The target is ribosome-recycling factor from Winkia, a protein that helps release ribosomes after translation. The sequence used here may cover just one domain.

Target sequence: MIQEVLTDCENRMKKALSFTREEFSNIRTGRANTSMFDSIQVDYYGAPTPLMQLASFNIPEARTVIVNPFDKGAMDSIIKAIRESDLGVNPTDDGKIIRVTLPALTEERRKEYVKLAKTKAEEGRIAVRGIRRKGMDQLDEIKKDGDAGEDEVERAQKDLESLTKTYVEKVDKVMEAKEEELLTI

The site is a patch of strands, loops and a short helical stretch. A 70-residue minibinder meets it with two helices.

Starting binder: SGRRRRLIRKYKRYLRAYQHLARPQRKFLRELRAAGDPEYDDQIRQLEEKLARSRAMIAELKAAIRELEQ

Predicted structure:
Amino acid sequence: MIQEVLTDCENRMKKALSFTREEFSNIRTGRANTSMFDSIQVDYYGAPTPLMQLASFNIPEARTVIVNPFDKGAMDSIIKAIRESDLGVNPTDDGKIIRVTLPALTEERRKEYVKLAKTKAEEGRIAVRGIRRKGMDQLDEIKKDGDAGEDEVERAQKDLESLTKTYVEKVDKVMEAKEEELLTI
Amino acid sequence: SGRRRRLIRKYKRYLRAYQHLARPQRKFLRELRAAGDPEYDDQIRQLEEKLARSRAMIAELKAAIRELEQ
């Protein structure tokens, strides 16, 4: 009964932390990754075909993606699709491979993303503390119902406080890592 | 009906595209495997998944066209 409350709280806190990490992955850093091409469709033999199916991808450095088409006959169509996408890039080719270079983030844009990351981290900490509040309410009900000793409930409340501190600190560390990432480029 | 015929033509276009794609995917996969280099293991796995998706799409389109033509 008490252990089920603590286990449930920790599972929910893990999910809140995971959601915060996912929110951070959605903040663009100006660093190349292949997921940036997920939504791009290419006209291939008259049919819209995912770019991710038409080429292999390599990232030799932070802001450069090499796109190597499996079918070289699709080169021009792939270049057109990338150019017309929302990525805001101008791909170049040497007849064999396609290079996509991302522009560096401006100082202004970096500040905006740091502010956004700080907001999302605060939301994560609020979620963790909300889980603690509900867990404390459940432990108080167990105490009032007489389903466990008062000393046992008090110990569980201390354990829940310690658990909360641990997960708030984990959110803080994820935020510190994201801020460092955003400021390094 | 006209709607049905347009859908069959659309599915046949998609089928041809994936058939054309599966061939160079297979060729590239064979080249990576022939190199015998463990550094390509992740690329091989990803390309196996891409080829499997192409083959699955081909099978689904063939079945859908067959259903519409009966």
């Amino acid at each position: 009964m008490i252990q089920e409350v603590l286990t449930d709280c920790e599972n929910r806190m893990k999910k809140a932390l995971s959601f915060t990490r996912e929110e951070f992955s959605n903040i663009r850093t100006g660093r190349a990754n292949t997921s940036m091409f997920d939504s791009i469709q290419v006209d291939y033999y008259g049919a819209p075909t995912p770019l991710m199916q038409l080429a292999s991808f390599n990232i030799p450095e932070a802001r450069t993606v090499i796109v190597n088409p499996f079918d070289k006959g699709a080169m021009d169509s792939i270049i057109k699709a990338i150019r017309e996408s929302d990525l805001g890039v101008n791909p170049t080719d040497d007849g064999k491979i396609i290079r996509v270079t991302l522009p560096a983030l401006t100082e202004e844009r970096r500040k905006e993303y740091v502010k956004l990351a700080k907001t999302k981290a605060e939301e994560g900490r609020i979620a963790v503390r909300g889980i603690r509040r509900k867990g404390m309410d459940q432990l108080d009900e167990i105490k009032k119902d007489g389903d466990a000793g008062e000393d046992e409930v008090e110990r569980a409340q201390k354990d829940l406080e310690s658990l909360t501190k641990t997960y708030v600190e984990k959110v803080d560390k994820v935020m510190e890592a994201k801020e460092e990432e955003l400021l390094t480029i | 009906s006209g709607r049905r015929r347009r859908l069959i033509r659309k599915y046949k276009r998609y089928l041809r595209a994936y058939q054309h794609l599966a061939r160079p995917q297979r060729k590239f996969l064979r080249e990576l495997r022939a190199a015998g280099d463990p550094e390509y293991d992740d690329q091989i796995r990803q390309l196996e998944e891409k080829l499997a998706r192409s083959r699955a799409m081909i099978a689904e389109l063939k079945a859908a066209i067959r259903e519409l033509e009966q």

On the target, the site spans much of Y44 to F57, along with N68, F70 and D71. All structures and binding outcomes here are computed, not measured. Each trial mutates the baseline, meaning the best design so far.

Trial 1 combines A17L and Q25T in binder helix 1. A17 rests on target Y44, while Q25 touches target F70 and hydrogen-bonds to the backbone of Q53. Does this variant bind less well than the baseline?

Result: Yes, it is predicted to bind far less well, and both mutations are dropped. The binder cannot be placed reliably on the target. Leucine may crowd Y44, or threonine may fall short of Q53, but the trial cannot separate these effects.

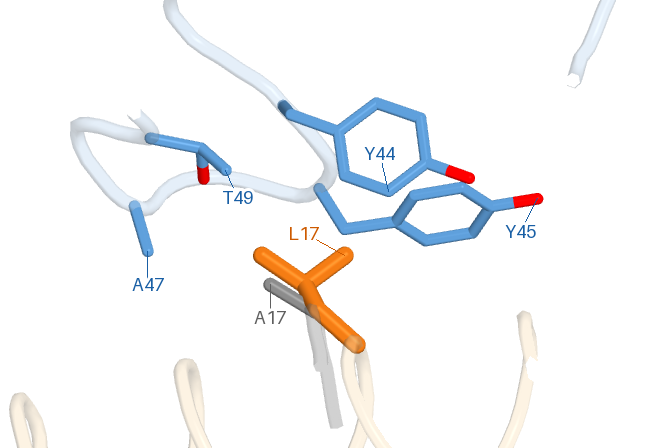
A17L is overlaid on the baseline pose, with the old side chain gray, the new one orange and target Y44, Y45, A47 and T49 blue. Dashes in these pictures mark polar contacts in a single prediction; some don't hold up in repeat predictions, and the text doesn't count them.

Trial 2 makes E39A in binder helix 2, where the glutamate has no lasting target contact. Would this be a step backward?

Result: No, the prediction is more like standing still, and E39 stays. Alanine makes no lasting contact either, which probably explains why removing the charge matters so little.

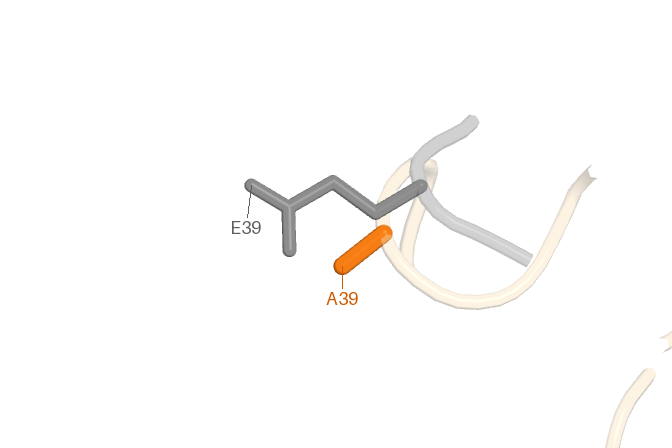
E39A is shown with no target residue near enough to draw.

Trial 3 makes R13K in binder helix 1, replacing an arginine that hydrogen-bonds to the backbone of target G46. How does this variant bind compared with the baseline?

Result: It is predicted to bind about as well, and R13 stays. Lysine only grazes target Y45, G46 and A47. The hydrogen bond therefore seems dispensable, at least when the side chain remains long and positive.

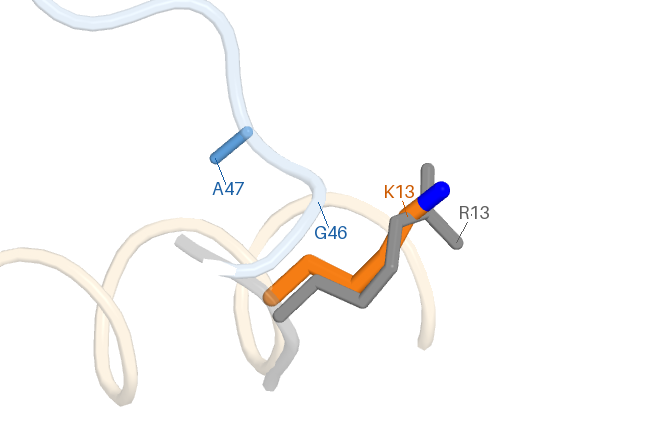
R13K is shown beside target G46 and A47.

Trial 4 makes F28Y in binder helix 1, adding a hydroxyl to a ring that lies against target F70. Is binding weaker or stronger?

Result: Neither, by the prediction, so F28 stays. Tyrosine also lies against F70, suggesting that the shared ring does the work.

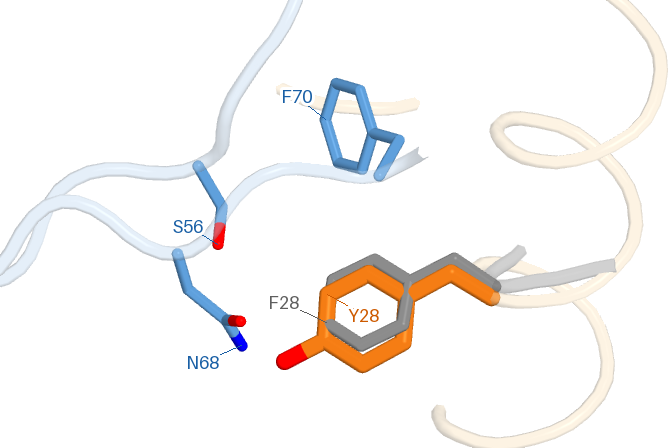
F28Y is shown with target S56, N68 and F70.

Trial 5 makes Q25F, replacing the binder glutamine that touches target F70 and bonds to the Q53 backbone. Does this variant bind less well than the baseline?

Result: No, it is predicted to bind about as well, and Q25 stays. Phenylalanine keeps the F70 contact but cannot form the hydrogen bond. Binder L21 shifts from target Q53 to F70, and binder F28 gains S56 and N68, while binder H20 and P24 stop packing against Y44 and F70, respectively. These gains and losses may cancel.

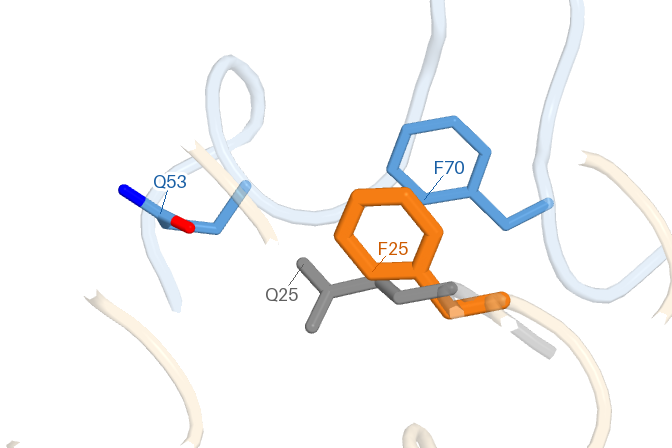
Q25F is shown with target Q53 and F70.

Trial 6 makes L21A in binder helix 1, where leucine nestles among target Y44, Q53 and L54. Would this be a step backward?

Result: Yes, predicted binding worsens, and L21 stays. No dependable bound arrangement emerges. A methyl group is probably too small to fill the largely nonpolar space that leucine occupies.

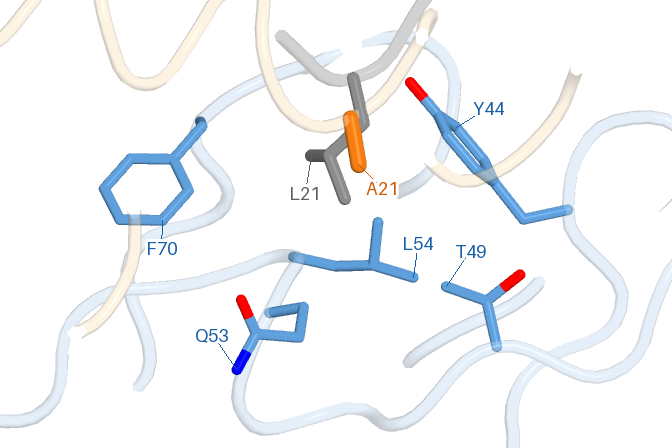
L21A is shown among target Y44, T49, Q53, L54 and F70.

Trial 7 makes H20R in binder helix 1. The histidine touches target Y44 and Y45, and its backbone hydrogen-bonds to Y44. How does this variant compare with the baseline?

Result: It is predicted to bind more tightly, and H20R joins the baseline. Arginine lies against target Y45, while binder Y18 gains a contact with target T49 and binder L21 with F70. Arginine's long chain and flat, charged tip suit aromatic surfaces, and may help the helix settle more favorably.

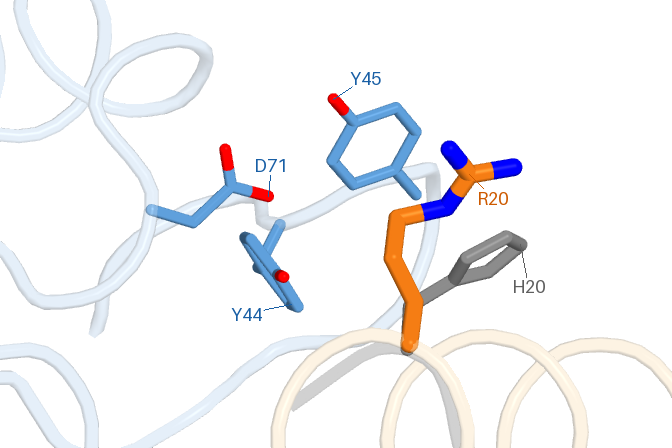
H20R is shown with target Y44, Y45 and D71.

Trial 8 combines R13E and Q25R. Binder R13 touches target G46 and bonds to its backbone, while binder Q25 contacts target F70 and the Q53 backbone. Is binding weaker or stronger?

Result: Far weaker in the prediction, and neither mutation is kept. There is no trustworthy bound structure to inspect. Reversing the charge at position 13 could be costly, as could placing a charge beside F70, but neither mutation is tested alone.

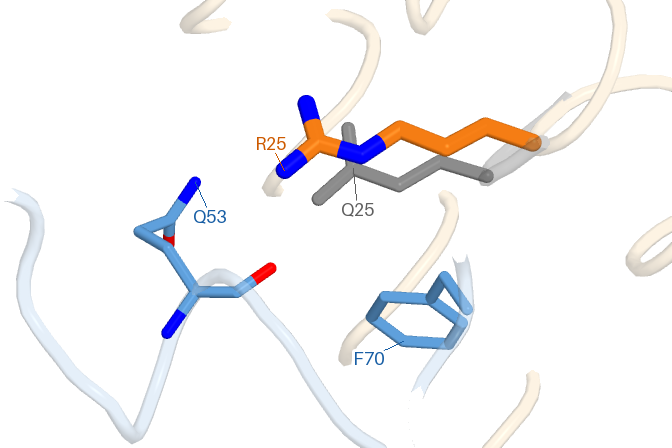
Q25R is overlaid on the baseline pose beside target Q53 and F70.

Trial 9 combines Q46W and L47T in binder helix 2. Q46 has no persistent target contact, and L47 leans on target F70. Does this variant bind less well than the baseline?

Result: No, it is predicted to bind better, and both mutations join H20R in the baseline. T47 still touches F70, W46 finds no steady partner, and binder F28 gains target S56. These small shifts do not clearly explain the gain, and neither mutation can take sole credit.

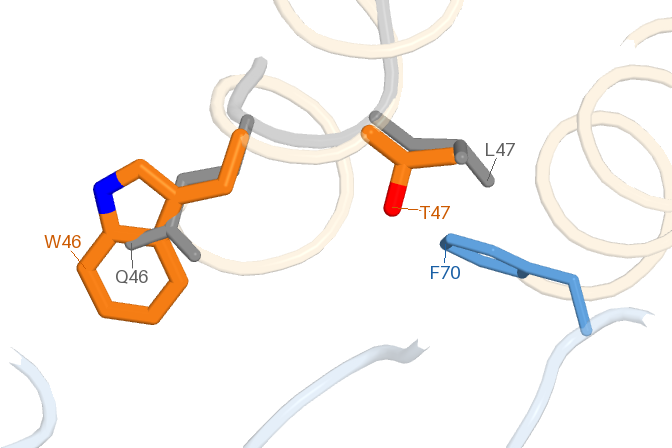
L47T and Q46W are shown with target F70.

Trial 10 makes R13F, putting an aromatic ring in place of the binder arginine that touches and hydrogen-bonds to target G46. Would this be a step backward?

Result: Yes, computed binding worsens, and R13 stays. Phenylalanine merely brushes target A47. Binder Y18 loses T49, and binder K50 loses its hydrogen bonds to the target backbone at M52 and A55. Binder F28, Q43 and W46 gain contacts with target N68, S56 and M52, respectively. A rigid, uncharged ring may suit the exposed backbone of the G46 loop less well than arginine or lysine does.

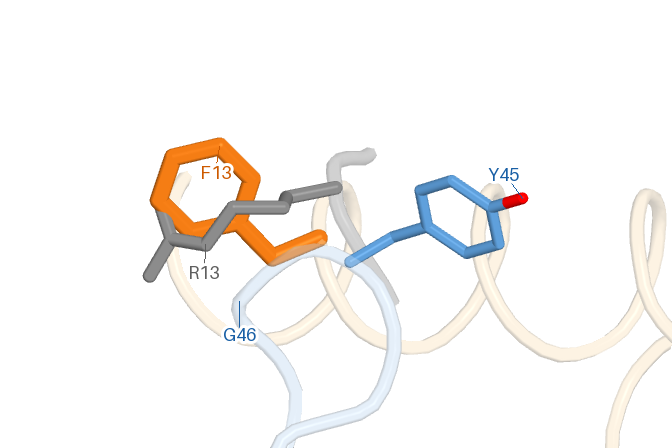
R13F is shown beside target Y45 and G46.

Trial 11 makes P24K in binder helix 1, where proline sits against target F70 and D71. How does this variant bind compared with the baseline?

Result: It is predicted to bind more tightly, and P24K is carried forward. Lysine touches the same two residues, while binder R20 gains target Y44 and binder F28 gains N68. Removing a proline may relieve strain in the helix, and a positive charge may suit the acidic D71 nearby.

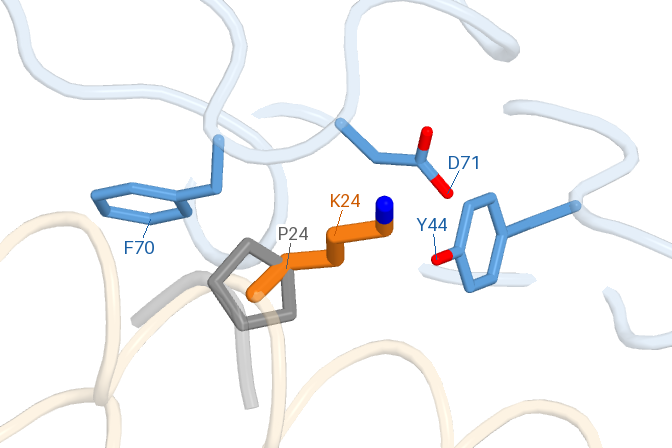
P24K is shown with target Y44, F70 and D71.

Trial 12 makes L21V, changing the binder leucine that now contacts target Y44, Q53, L54 and F70. Is binding weaker or stronger?

Result: Much weaker, as modelled, so L21 stays. Valine keeps Y44 and L54 but no longer reaches Q53 or F70, and binder F28 loses N68. Together with L21A, this suggests that the position needs leucine's reach as well as its nonpolar character.

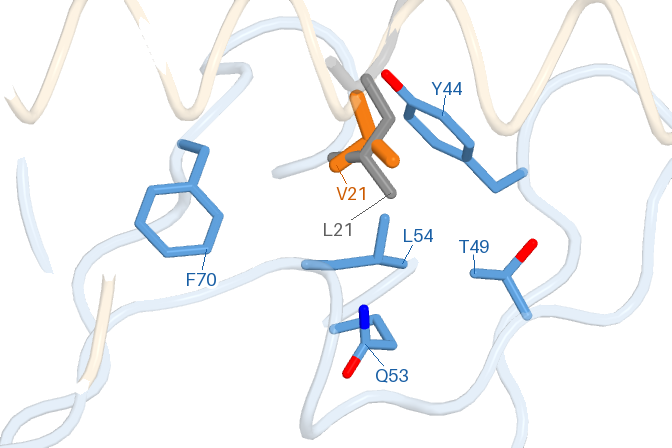
L21V is shown among target Y44, T49, Q53, L54 and F70.

Trial 13 makes R13Y. In the current baseline, this binder arginine rests against target G46. Does the variant bind less well?

Result: Yes, it is predicted to bind less well, and R13 stays. Tyrosine touches target Y45 and G46 and hydrogen-bonds to the Y45 backbone. Binder W46 gains target M52, A55 and S56, but binder R20 loses Y44 and binder K50 loses its bonds to M52 and A55. Extra local contacts evidently need not help, and the missing positive charge may matter, as with R13F.

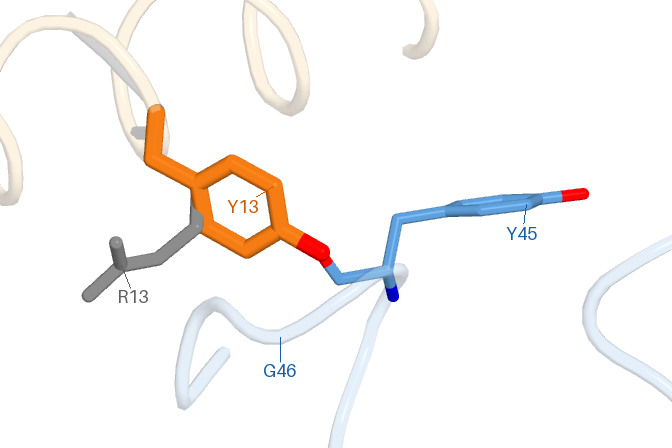
R13Y is shown beside target Y45 and G46.

Trial 14 combines Y14R and F28W in binder helix 1. Y14 covers target A47 and P48, while F28 meets target S56, N68 and F70. Would this pair be a step backward?

Result: Yes, predicted binding worsens sharply, and the pair is dropped. R14 touches A47 and hydrogen-bonds to the P48 backbone, but no longer packs against that proline. W28 keeps the same partners as F28. Binder W46 gains target A55, S56 and F57, while binder K50 loses its bond to A55. Aromatic rings pack well on proline, so losing Y14 is a plausible cause, though this trial alone cannot establish it.

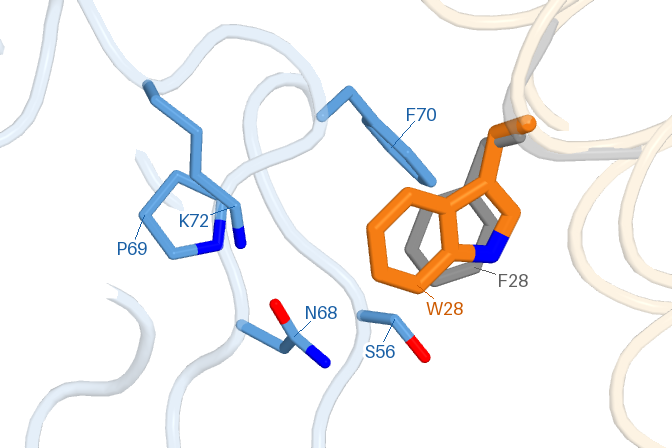
F28W, one mutation of the pair, is shown with target S56, N68, P69, F70 and K72.

Trial 15 makes F28W alone, enlarging the binder ring that meets target S56, N68 and F70. How does this variant compare with the baseline?

Result: It is predicted to bind about equally well, and F28 stays. Tryptophan keeps those contacts and adds target P69. Binder Y14 gains G46 and binder W46 gains M52 and A55, while binder R20 loses Y44 and binder K50 loses its bonds to M52 and A55. This points to Y14R as the likely source of the previous drop. It also suggests that losing the K50 bonds does not by itself explain the R13F and R13Y outcomes.

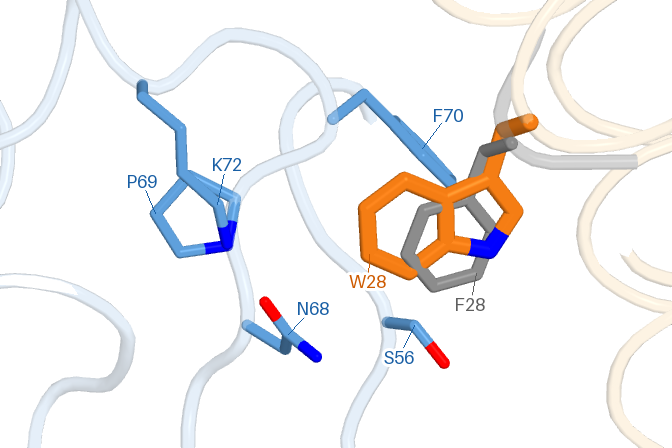
F28W alone is shown with target S56, N68, P69, F70 and K72.

The best design in the series is the one from trial 11, carrying H20R, P24K, Q46W and L47T. It is predicted to bind far better than the starting binder.

Final binder: SGRRRRLIRKYKRYLRAYQRLARKQRKFLRELRAAGDPEYDDQIRWTEEKLARSRAMIAELKAAIRELEQ

Its interface is modelled with confidence. In this structure, binder R20 lies against target Y44 and Y45, hydrogen-bonds to Y45 and forms a salt bridge with D71.

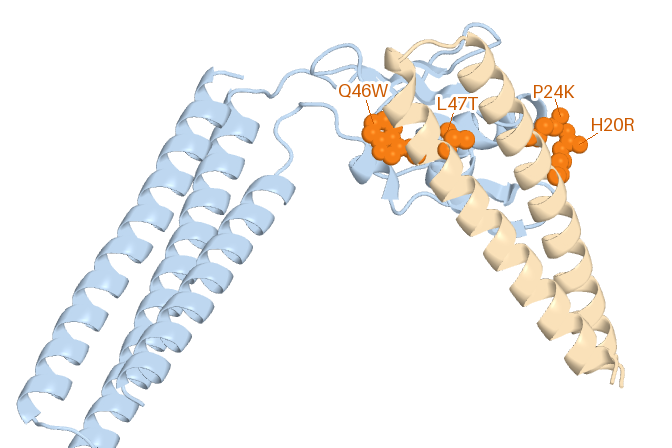
The final complex is shown with the target pale blue, the binder pale orange and the side chains that differ from the start as orange spheres.

Against this target, the predictions favor a helix that covers the surface around target Y44 and F70. At its center, binder position 21 does best with leucine, and shortening it to alanine or valine is costly. Position 14 appears to need a ring against target P48. Position 28 accepts phenylalanine, tyrosine or tryptophan beside F70, and position 25 accepts glutamine or phenylalanine.

The predictions also favor long, positive binder side chains near the target's loops: arginine at 20 by Y44, Y45 and D71, lysine rather than proline at 24 by F70 and D71, and arginine or lysine rather than an aromatic residue at 13 by G46. On helix 2, they favor W46 and T47 as a pair, while position 39 tolerates alanine. Binder K50 and S54 supply hydrogen bonds around target Q53, though neither is tested by mutation. The pairings to avoid are A17L with Q25T, R13E with Q25R, and Y14R with F28W, each of which greatly weakens predicted binding.